Student: The target is a SnoaL-like domain-containing protein from Bacteroidota: MASLYSNPAEFKDPAFGLEAVPQTREEIAAKYQEMGEMFPDIKDEVVNVYPSGANHVVVEFVSSGSAPDGTKWSLPICTIFTVENGLITKDYTYYNNTPEE

The starting nanobody is: DVQLVESGGGSVQAGGSLRLSCAASGKSLSTLVVGWFRQAPGKEREGVAAGNWPAGRTYYADSVKGRFTVSLDNAENTVYLQMNSLKPEDTALYYCAATPPYFVDPLNKGFYLYWGQGTQVTVSS

The predicted pose of the binder on its target:
């Protein structure tokens, strides 16, 4: 997964605030490993892929998994990738970060 | 690997104030979602207040909005719960909890990996 990215690449993720944050390949790999350990059954199902111009791809997908106590969760997510020289240089992810209740 | 120790509980008259502390070791709380939960006798443990410190956002149960404030002291690796205008129904064992910020509902106890032992708050009428 991390080998798909430039080193560093810029990330936006609502879990970490509103700003783009540079991440090294090591940091990207650690993030995905930690997510997989917290949610061993995490699944991403692609719903739509929208190529846009030469350098952007927009992906709609649904992430789902079980919380540590077994509570199931499901979250529609949109990610905008910027691709340059065959590598992802930006990974801007958007989803509802507000508790439903 | 992450250890949480609550302190600051005690007895207070209705209308009074208390400040609870949650000191952590093993990991910086600035990288975590930290929540306060409470359990009164015979009731389910419920979320009270939480901070997603990476995102800079705080969350409160309706029953405590305007009365309780959660904050982080990064230098001391400690999160506080300031409780003002206390009511007898706030009487409970209060727990600090923490978890990595991925897809977390901050007031839902089921998302939290690390838990403290609890500190008792008793509010007399």
């Amino acid at each position: 997964m991390a080998s798909l990215y430039s080193n560093p690449a810029e990330f936006k993720d609502p879990a970490f605030g509103l700003e783009a944050v540079p991440q090294t390949r090591e940091e990207i790999a650690a993030k995905y490993q930690e997510m997989g350990e917290m949610f061993p059954d995490i699944k991403d199902e692609v719903v739509n892929v929208y190529p846009s111009g030469a350098n952007h791809v927009v992906v709609e997908f649904v992430s789902s998994g079980s919380a540590p106590d077994g509570t199931k969760w499901s979250l529609p997510i949109c990610t905008i990738f910027t691709v340059e020289n065959g590598l992802i240089t930006k990974d801007y992810t958007y989803y509802n970060n507000t508790p439903e209740e | 690997d992450v250890q949480l120790v609550e302190s600051g509980g005690g007895s207070v008259q209705a209308g009074g104030s208390l400040r609870l502390s949650c000191a952590a070791s093993g990991k910086s709380l600035s990288t975590l979602v930290v929540g306060w939960f409470r359990q009164a006798p015979g009731k389910e443990r419920e979320g009270v207040a939480a901070g997603n410190w990476p995102a800079g956002r705080t969350y409160y149960a309706d029953s405590v909005k305007g009365r309780f404030t959660v904050s982080l002291d990064n230098a001391e690796n400690t999160v506080y719960l300031q409780m003002n205008s206390l009511k007898p129904e706030d009487t409970a064992l209060y727990y600090c909890a923490a978890t990595p910020p991925y897809f977390v509902d901050p007031l839902n106890k089921g998302f939290y990996l690390y838990w403290g032992q609890g500190t008792q708050v008793t509010v007399s009428s």

Tutor: Every structure and binding outcome here is computed, and none is measured.

Student: Numbering each chain sequentially, take P101M+F103W+P106T+G110R in the binder's CDR3. Pro101 touches target Phe16, and Phe103 sits among target Met35, Phe39, Trp73, Leu75, Ile77 and Tyr95. Pro106 meets target Pro99, and Gly110 makes a backbone hydrogen bond with target Asp69. Would this design bind less well?

Tutor: No, it is predicted to bind better, and becomes the parent sequence. The pose shifts. Met101 reaches target Phe39 and Trp73, while Trp103 keeps most of the hydrophobic pocket, trading Ile77 for Ile42. Arg110 hydrogen-bonds to target Thr71 and the Lys72 backbone, and Thr106 has no lasting contact. Fuller hydrophobic packing may help, but no single replacement can take the credit.

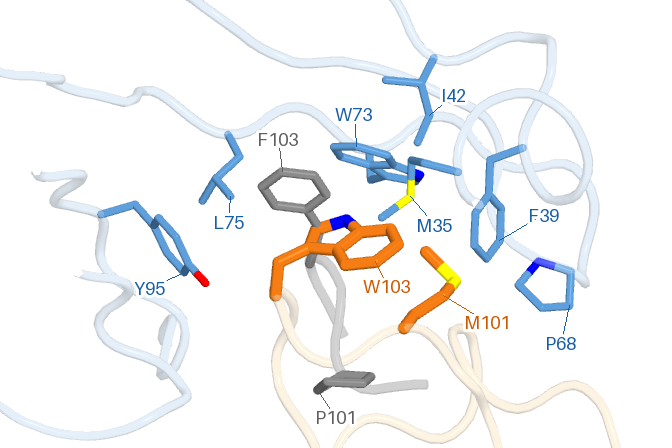
F103W and P101M near target Met35, Phe39, Trp73 and Tyr95, with old side chains gray, new ones orange and target residues blue. Each close-up shows one of several predicted models, with close polar atoms joined by dashes; the description keeps to bonds found in a majority of the models.

Student: Binder Tyr102 now lies against target Ala15 and Phe16, and Asp105 against target Pro99. Does Y102F+W103F+D105N+R110G render it less effective?

Tutor: Yes, far less effective in the prediction, with no reliable placement. It removes a hydroxyl, shrinks the pocket residue and drops two charges, any of which could matter.

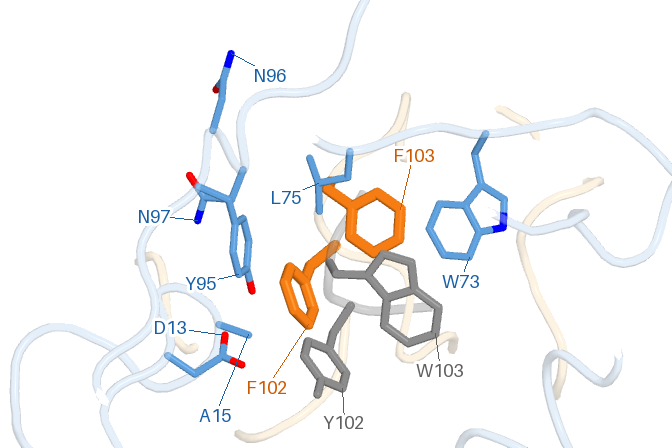
W103F and Y102F near target Ala15, Trp73, Leu75 and Tyr95.

Student: Y102F+V104I changes that tyrosine along with Val104, which grazes target Asn97. Before I order it, does it hurt binding?

Tutor: Yes, predicted binding suffers badly, and the pose is uncertain. Tyr102's contacts don't explain why its hydroxyl would matter, and the bulkier Ile104 could be responsible.

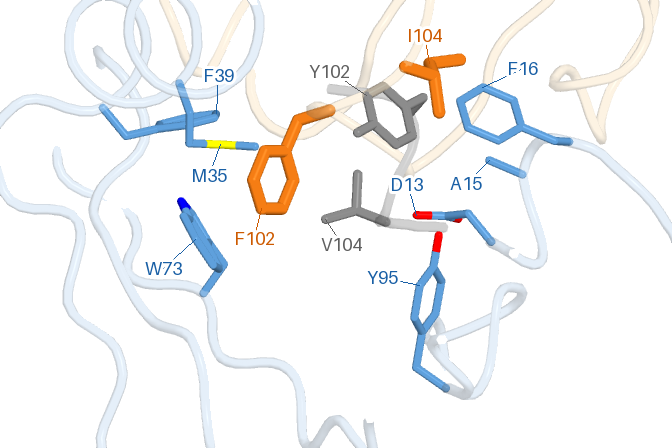
Y102F and V104I near target Ala15, Phe16 and Met35.

Student: R57Y+Y59F+Y102F+D105E extends into CDR2, where Arg57 rests on target Phe16 and Tyr59 brushes target Ala15. What is the expected consequence?

Tutor: Decline. It is steep, and no dependable complex emerges. Every design with Y102F fares poorly, which casts suspicion on it without isolating it.

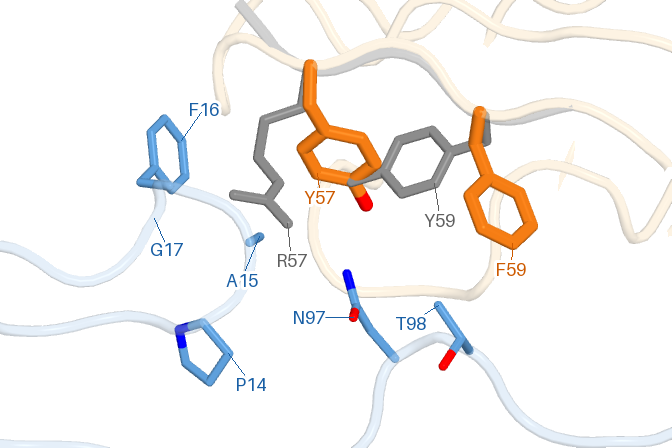
R57Y and Y59F laid onto the parent's pose, near target Ala15, Phe16 and Asn97.

Student: W103F+R110G alters only the pocket residue and the arginine bonded to target Thr71. Is binding enhanced?

Tutor: No, it is predicted to be greatly diminished, without a trustworthy pose. Both residues come from the starting design, so the shifted arrangement may depend on tryptophan's bulk, arginine's hydrogen bonds, or both.

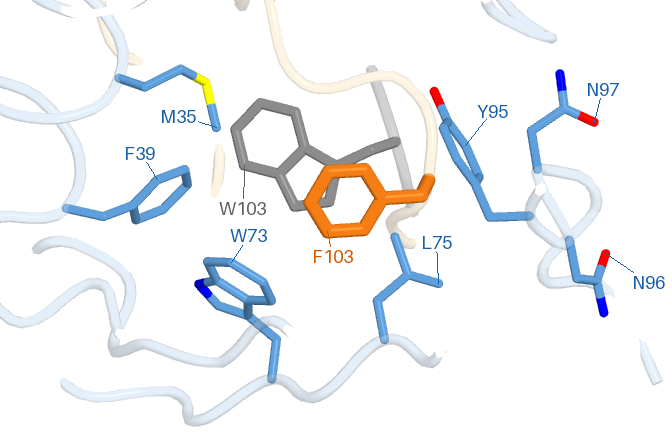
W103F near target Met35, Phe39, Trp73 and Tyr95.

Student: Binder Met101 contacts target Phe39 and Trp73, and Tyr112 skims target Pro68. Does M101I+Y112F bind more tightly than the parent sequence?

Tutor: No, much less tightly by prediction, and its position is unresolved. Branched isoleucine may fit those aromatic rings less well than flexible methionine, though Tyr112 also loses its hydroxyl.

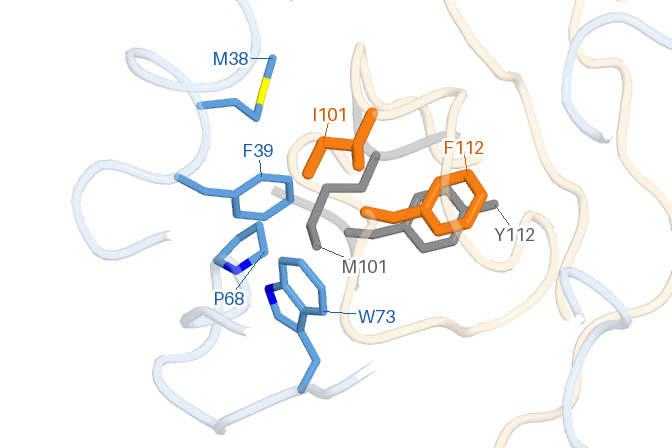
M101I and Y112F near target Phe39, Pro68 and Trp73.

Student: P100I+R110L replaces that same arginine and a proline resting on target Met38 and Phe39. Would it bind less well?

Tutor: Yes, far less well is the prediction, with no convincing placement. Losing proline may loosen the loop, and leucine's side chain cannot make hydrogen bonds.

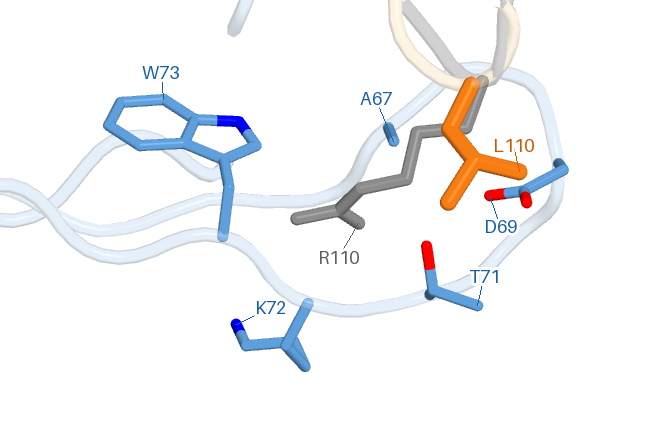
R110L laid onto the parent's pose, near target Asp69, Thr71 and Lys72.

Student: In CDR2, Pro54 and Ala55 both touch target Phe16. Does P54L+A55V make the binder less effective?

Tutor: Yes, much less effective, as modelled. Leu54 and Val55 still touch target Phe16, so the contacts don't explain it. Perhaps this loop needs compact residues.

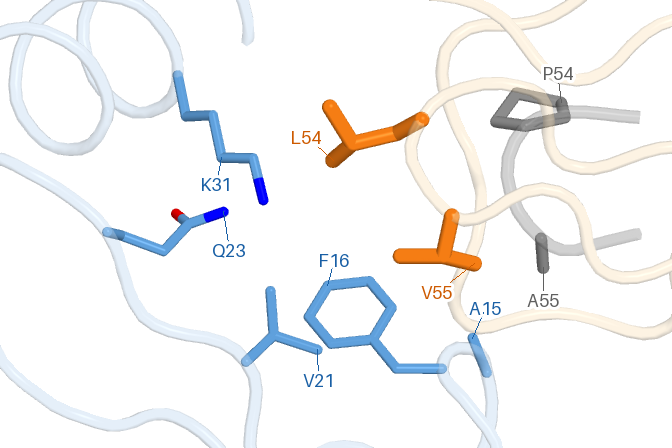
A55V and P54L near target Ala15, Phe16 and Val21.

Student: N108Q+R110L changes Asn108, which has no persistent target contact, and the hydrogen-bonding Arg110. Would that hurt?

Tutor: Yes, expected binding drops sharply, and the pose is unclear. Since Asn108 contributes little directly, losing arginine seems the likelier cause.

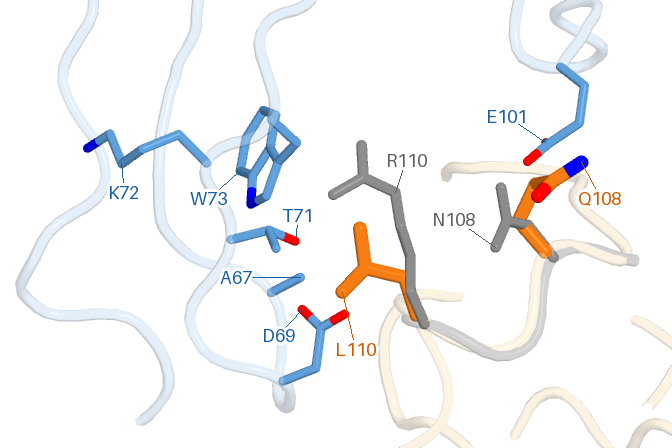
R110L and N108Q laid onto the parent's pose, near target Thr71, Lys72 and Glu101.

Student: R110Y+F111I also replaces Phe111, which lies against target Ala67 and Trp73. A verdict on the predicted effect?

Tutor: Decline. It is large, with no settled pose. Tyrosine lacks arginine's charge, and isoleucine offers target Trp73 no aromatic partner, so either could contribute.

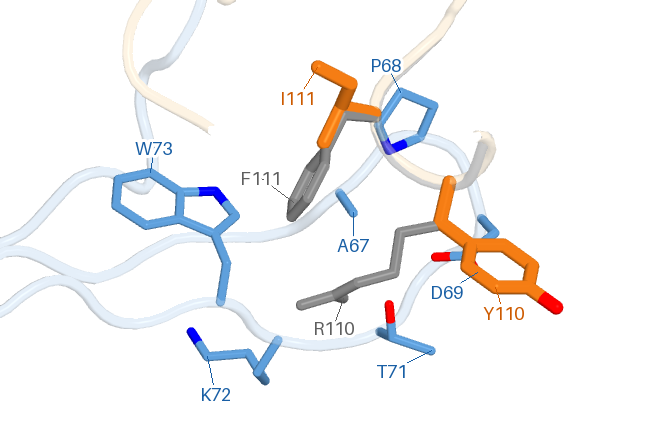
R110Y and F111I laid onto the parent's pose, near target Ala67, Thr71 and Trp73.

Student: Binder Asn52 in CDR2 just reaches target Ala15, and Asp105 sits on target Pro99. Does N52F+D105F enhance binding?

Tutor: Yes, predicted binding is enhanced, and this becomes the parent sequence. Phe52 covers target Ala15 and Phe16, while Phe105 lies on target Pro99 and makes a backbone hydrogen bond with Glu100. Binder Arg57 and Trp103 gain hydrogen bonds to target Asn97, and Tyr59 gains one to Glu101. Arg57 leaves target Phe16, and Arg110 loses its bond to Lys72. The rings probably suit these nonpolar spots, and removing aspartate may ease repulsion from the target's acidic tail, but their shares are unknown.

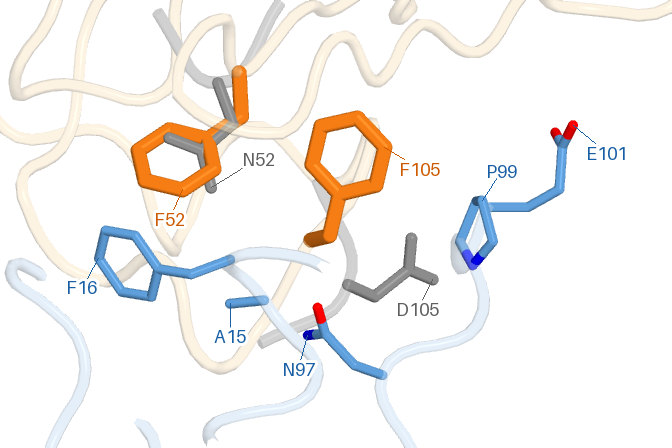
D105F and N52F near target Ala15, Phe16 and Pro99.

Student: Binder Met101 now touches target Phe39, Ala67 and Trp73, and Phe105 holds target Pro99 and Glu100. Does M101P+F105N bind more tightly?

Tutor: No, far less tightly in the model, which cannot place it reliably. Both replacements give up hydrophobic reach, and proline also constrains the backbone.

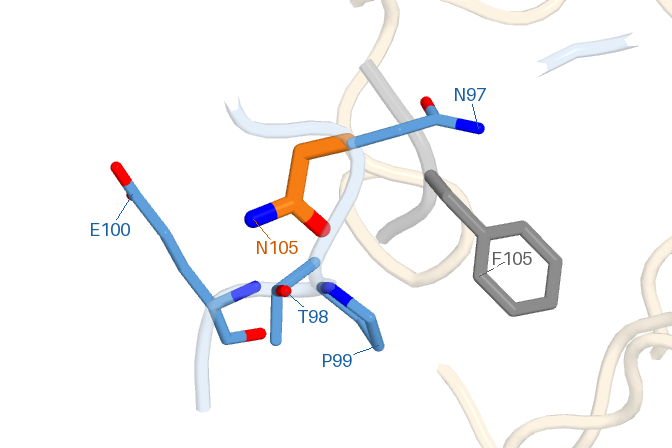
F105N near target Asn97, Pro99 and Glu100.

Student: F105G+F111L replaces the rings against target Pro99 and Trp73. Would it bind less well?

Tutor: Yes, it is expected to bind much less well, and its pose is doubtful. Glycine has nothing to lay on the proline, and leucine may be a poor substitute for a flat ring.

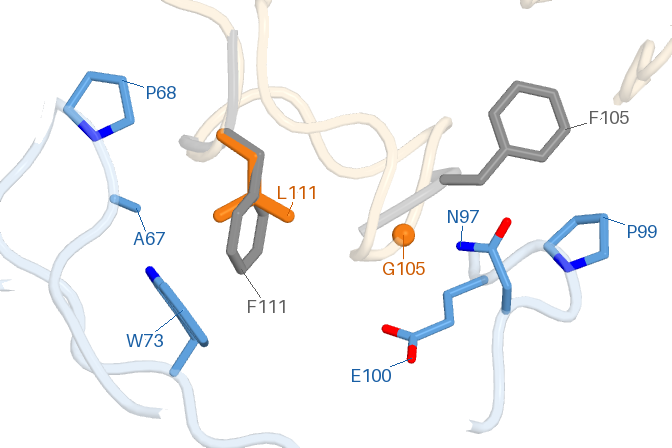
F111L and F105G laid onto the parent's pose, near target Ala67, Trp73 and Pro99.

Student: F52N+W103G+F105D+T106P undoes both recent replacements and changes the pocket tryptophan and Thr106, now hydrogen-bonded to target Glu100's backbone. Is it less effective?

Tutor: Yes, drastically so by prediction, with no credible pose. Glycine would leave the pocket empty, though three other contact residues change too.

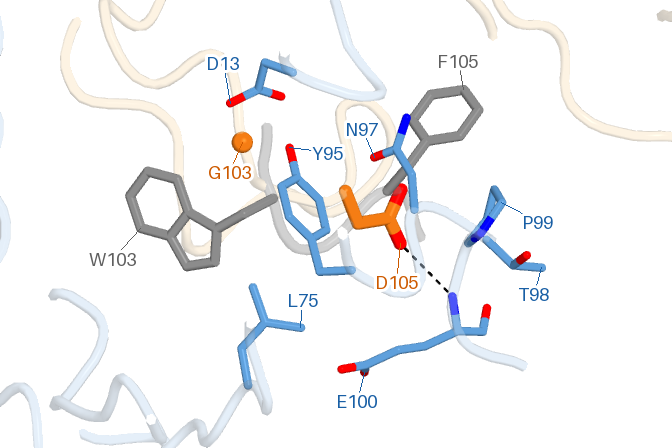
W103G and F105D near target Leu75, Tyr95 and Pro99.

Student: Binder Pro54 meets target Phe16, while Tyr59 touches target Pro99 and hydrogen-bonds to Glu101. Before I order P54F+Y59N, does it hurt?

Tutor: Yes, modelled binding suffers heavily, and the placement is uncertain. Phenylalanine may crowd CDR2, and asparagine is probably too short to do tyrosine's job.

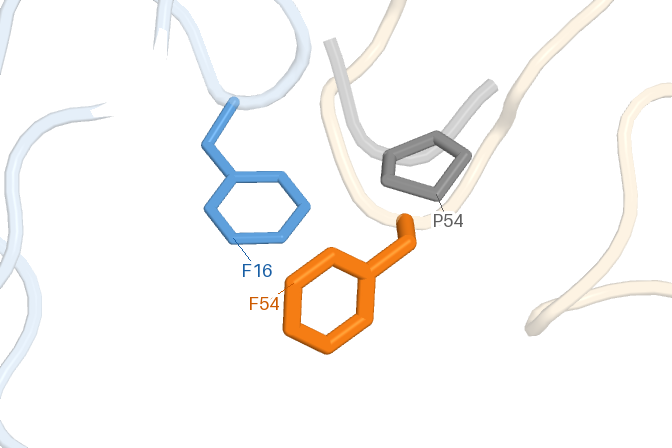
P54F near target Phe16.

Student: Binder Lys27 in CDR1 forms a salt bridge with target Glu34. Pro100 contacts target Met38 and Phe39, Arg110 now only skirts target Ala67, Pro68, Asp69 and Thr71, and Leu113 touches target Pro68. What is the prediction for K27V+P100V+R110M+L113Q?

Tutor: Decline. The drop is large, although Val100 and Gln113 keep their predecessors' partners and Met110 meets target Asp69. Val27 loses the salt bridge, and Tyr59 its bond to target Glu101. Removing two positive charges may be costly against this acidic target.

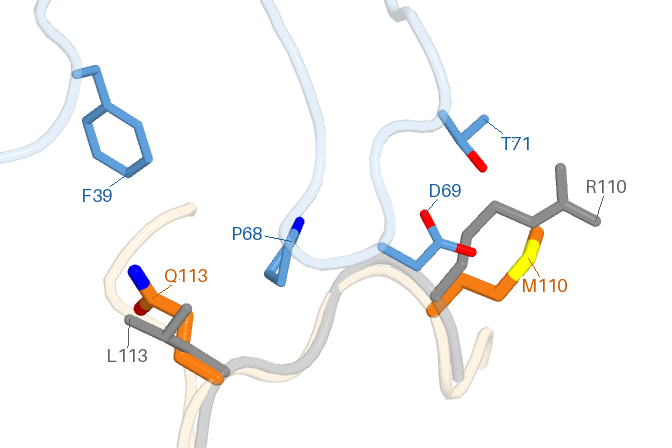
R110M and L113Q near target Pro68, Asp69 and Thr71.

Student: Y59F+F105L+L107M+Y112N changes both residues on target Pro99, along with Leu107, whose backbone bonds to target Glu100, and Tyr112 at the edge of target Pro68. Is binding enhanced?

Tutor: No, it is predicted to be much diminished, with no firm pose. Phe59 lacks the hydroxyl for target Glu101 and Leu105 lacks a ring, which may weaken the hold on the tail.

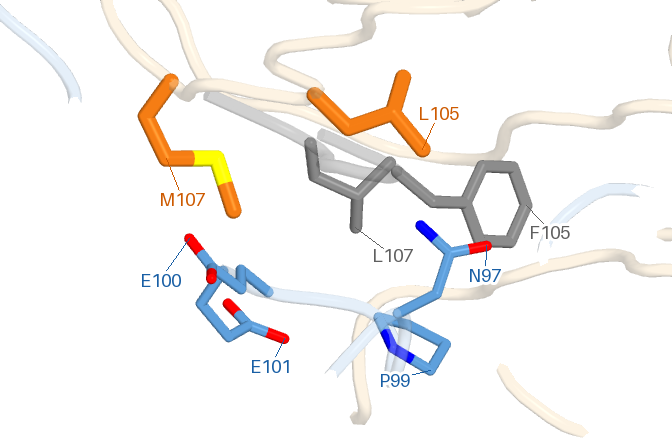
F105L and L107M laid onto the parent's pose, near target Pro99, Glu100 and Glu101.

Student: W103F+F105N+N108R+R110G changes the residues in the pocket and on target Pro99, plus two light contacts: Asn108 beside target Glu100 and Glu101, and Arg110. Does it bind more tightly?

Tutor: No, far less tightly, as computed. Phe103 misses target Phe39 and Ile42, and Asn105 keeps Pro99 but loses the Glu100 bond. Arg108 only grazes target Thr71, and Gly110 stays marginal. Hydrogen bonds to target Asn97 and Glu101 also disappear, suggesting looser contact with both pocket and tail.

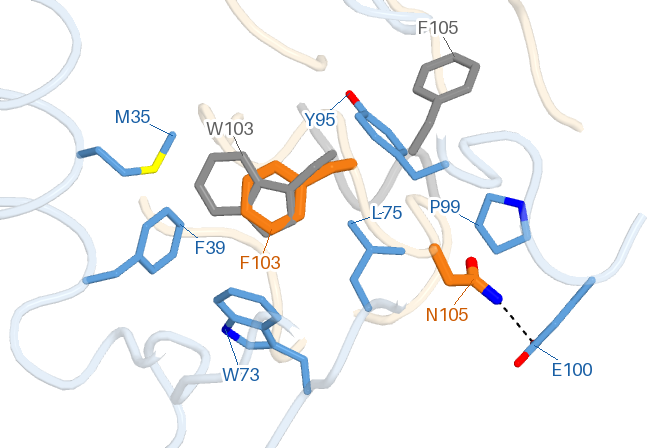
W103F and F105N near target Phe39, Trp73, Tyr95 and Pro99.

Student: F52L+P100L+M101Y+W103F changes Phe52, on target Ala15 and Phe16, and three CDR3 residues that all touch target Phe39. Would it bind less well?

Tutor: Yes, much less well, the prediction says. Tyr101 adds target Pro68 and a hydrogen bond to Ser66's backbone, and Ala55 engages target Ala15. However, Leu52 loses target Phe16, Leu100 loses Phe39, and Phe103 loses Met35, Ile42 and the Asn97 bond. Those losses apparently outweigh the gains.

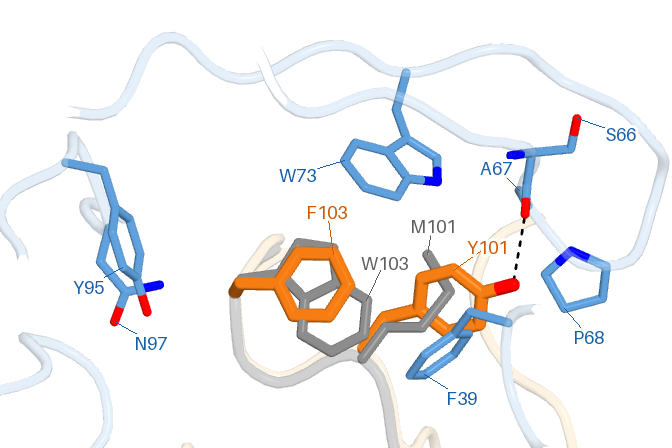
W103F and M101Y near target Phe39, Ser66, Pro68 and Trp73.

Student: Which design is best overall?

Tutor: The one carrying N52F+P101M+F103W+D105F+P106T+G110R, which has a confidently modelled interface and is predicted to bind far better than the start: DVQLVESGGGSVQAGGSLRLSCAASGKSLSTLVVGWFRQAPGKEREGVAAGFWPAGRTYYADSVKGRFTVSLDNAENTVYLQMNSLKPEDTALYYCAATPMYWVFTLNKRFYLYWGQGTQVTVSS

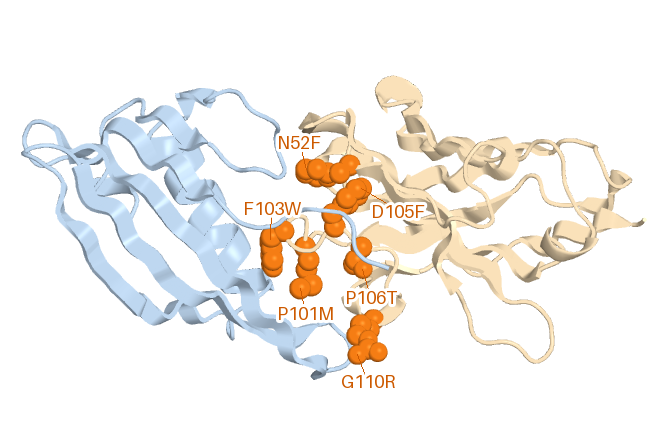
The final complex, with the target pale blue, the binder pale orange and side chains that differ from the start as orange spheres.

Student: What does this target want from a binder?

Tutor: The predictions favor a broad hydrophobic surface edged with hydrogen bonds. Binder Trp103 fills the pocket of target Met35, Phe39, Ile42, Trp73, Leu75 and Tyr95, flanked by rigid Pro100, flexible Met101 and aromatic Phe111. Target Ala15 and Phe16 suit rings at binder positions 52 and 102, with compact residues at 54 and 55. The target's tail suits Phe105 against Pro99, and hydrogen bonds from binder Arg57, Tyr59 and the CDR3 backbone. Lys27 and Arg110 supply positive charge near target Glu34 and Asp69.

The predictions disfavor shrinking the aromatic residues, removing those charges or tyrosine hydroxyls, and enlarging positions 54 and 55. Because every design combines replacements, these preferences for individual positions remain inferences.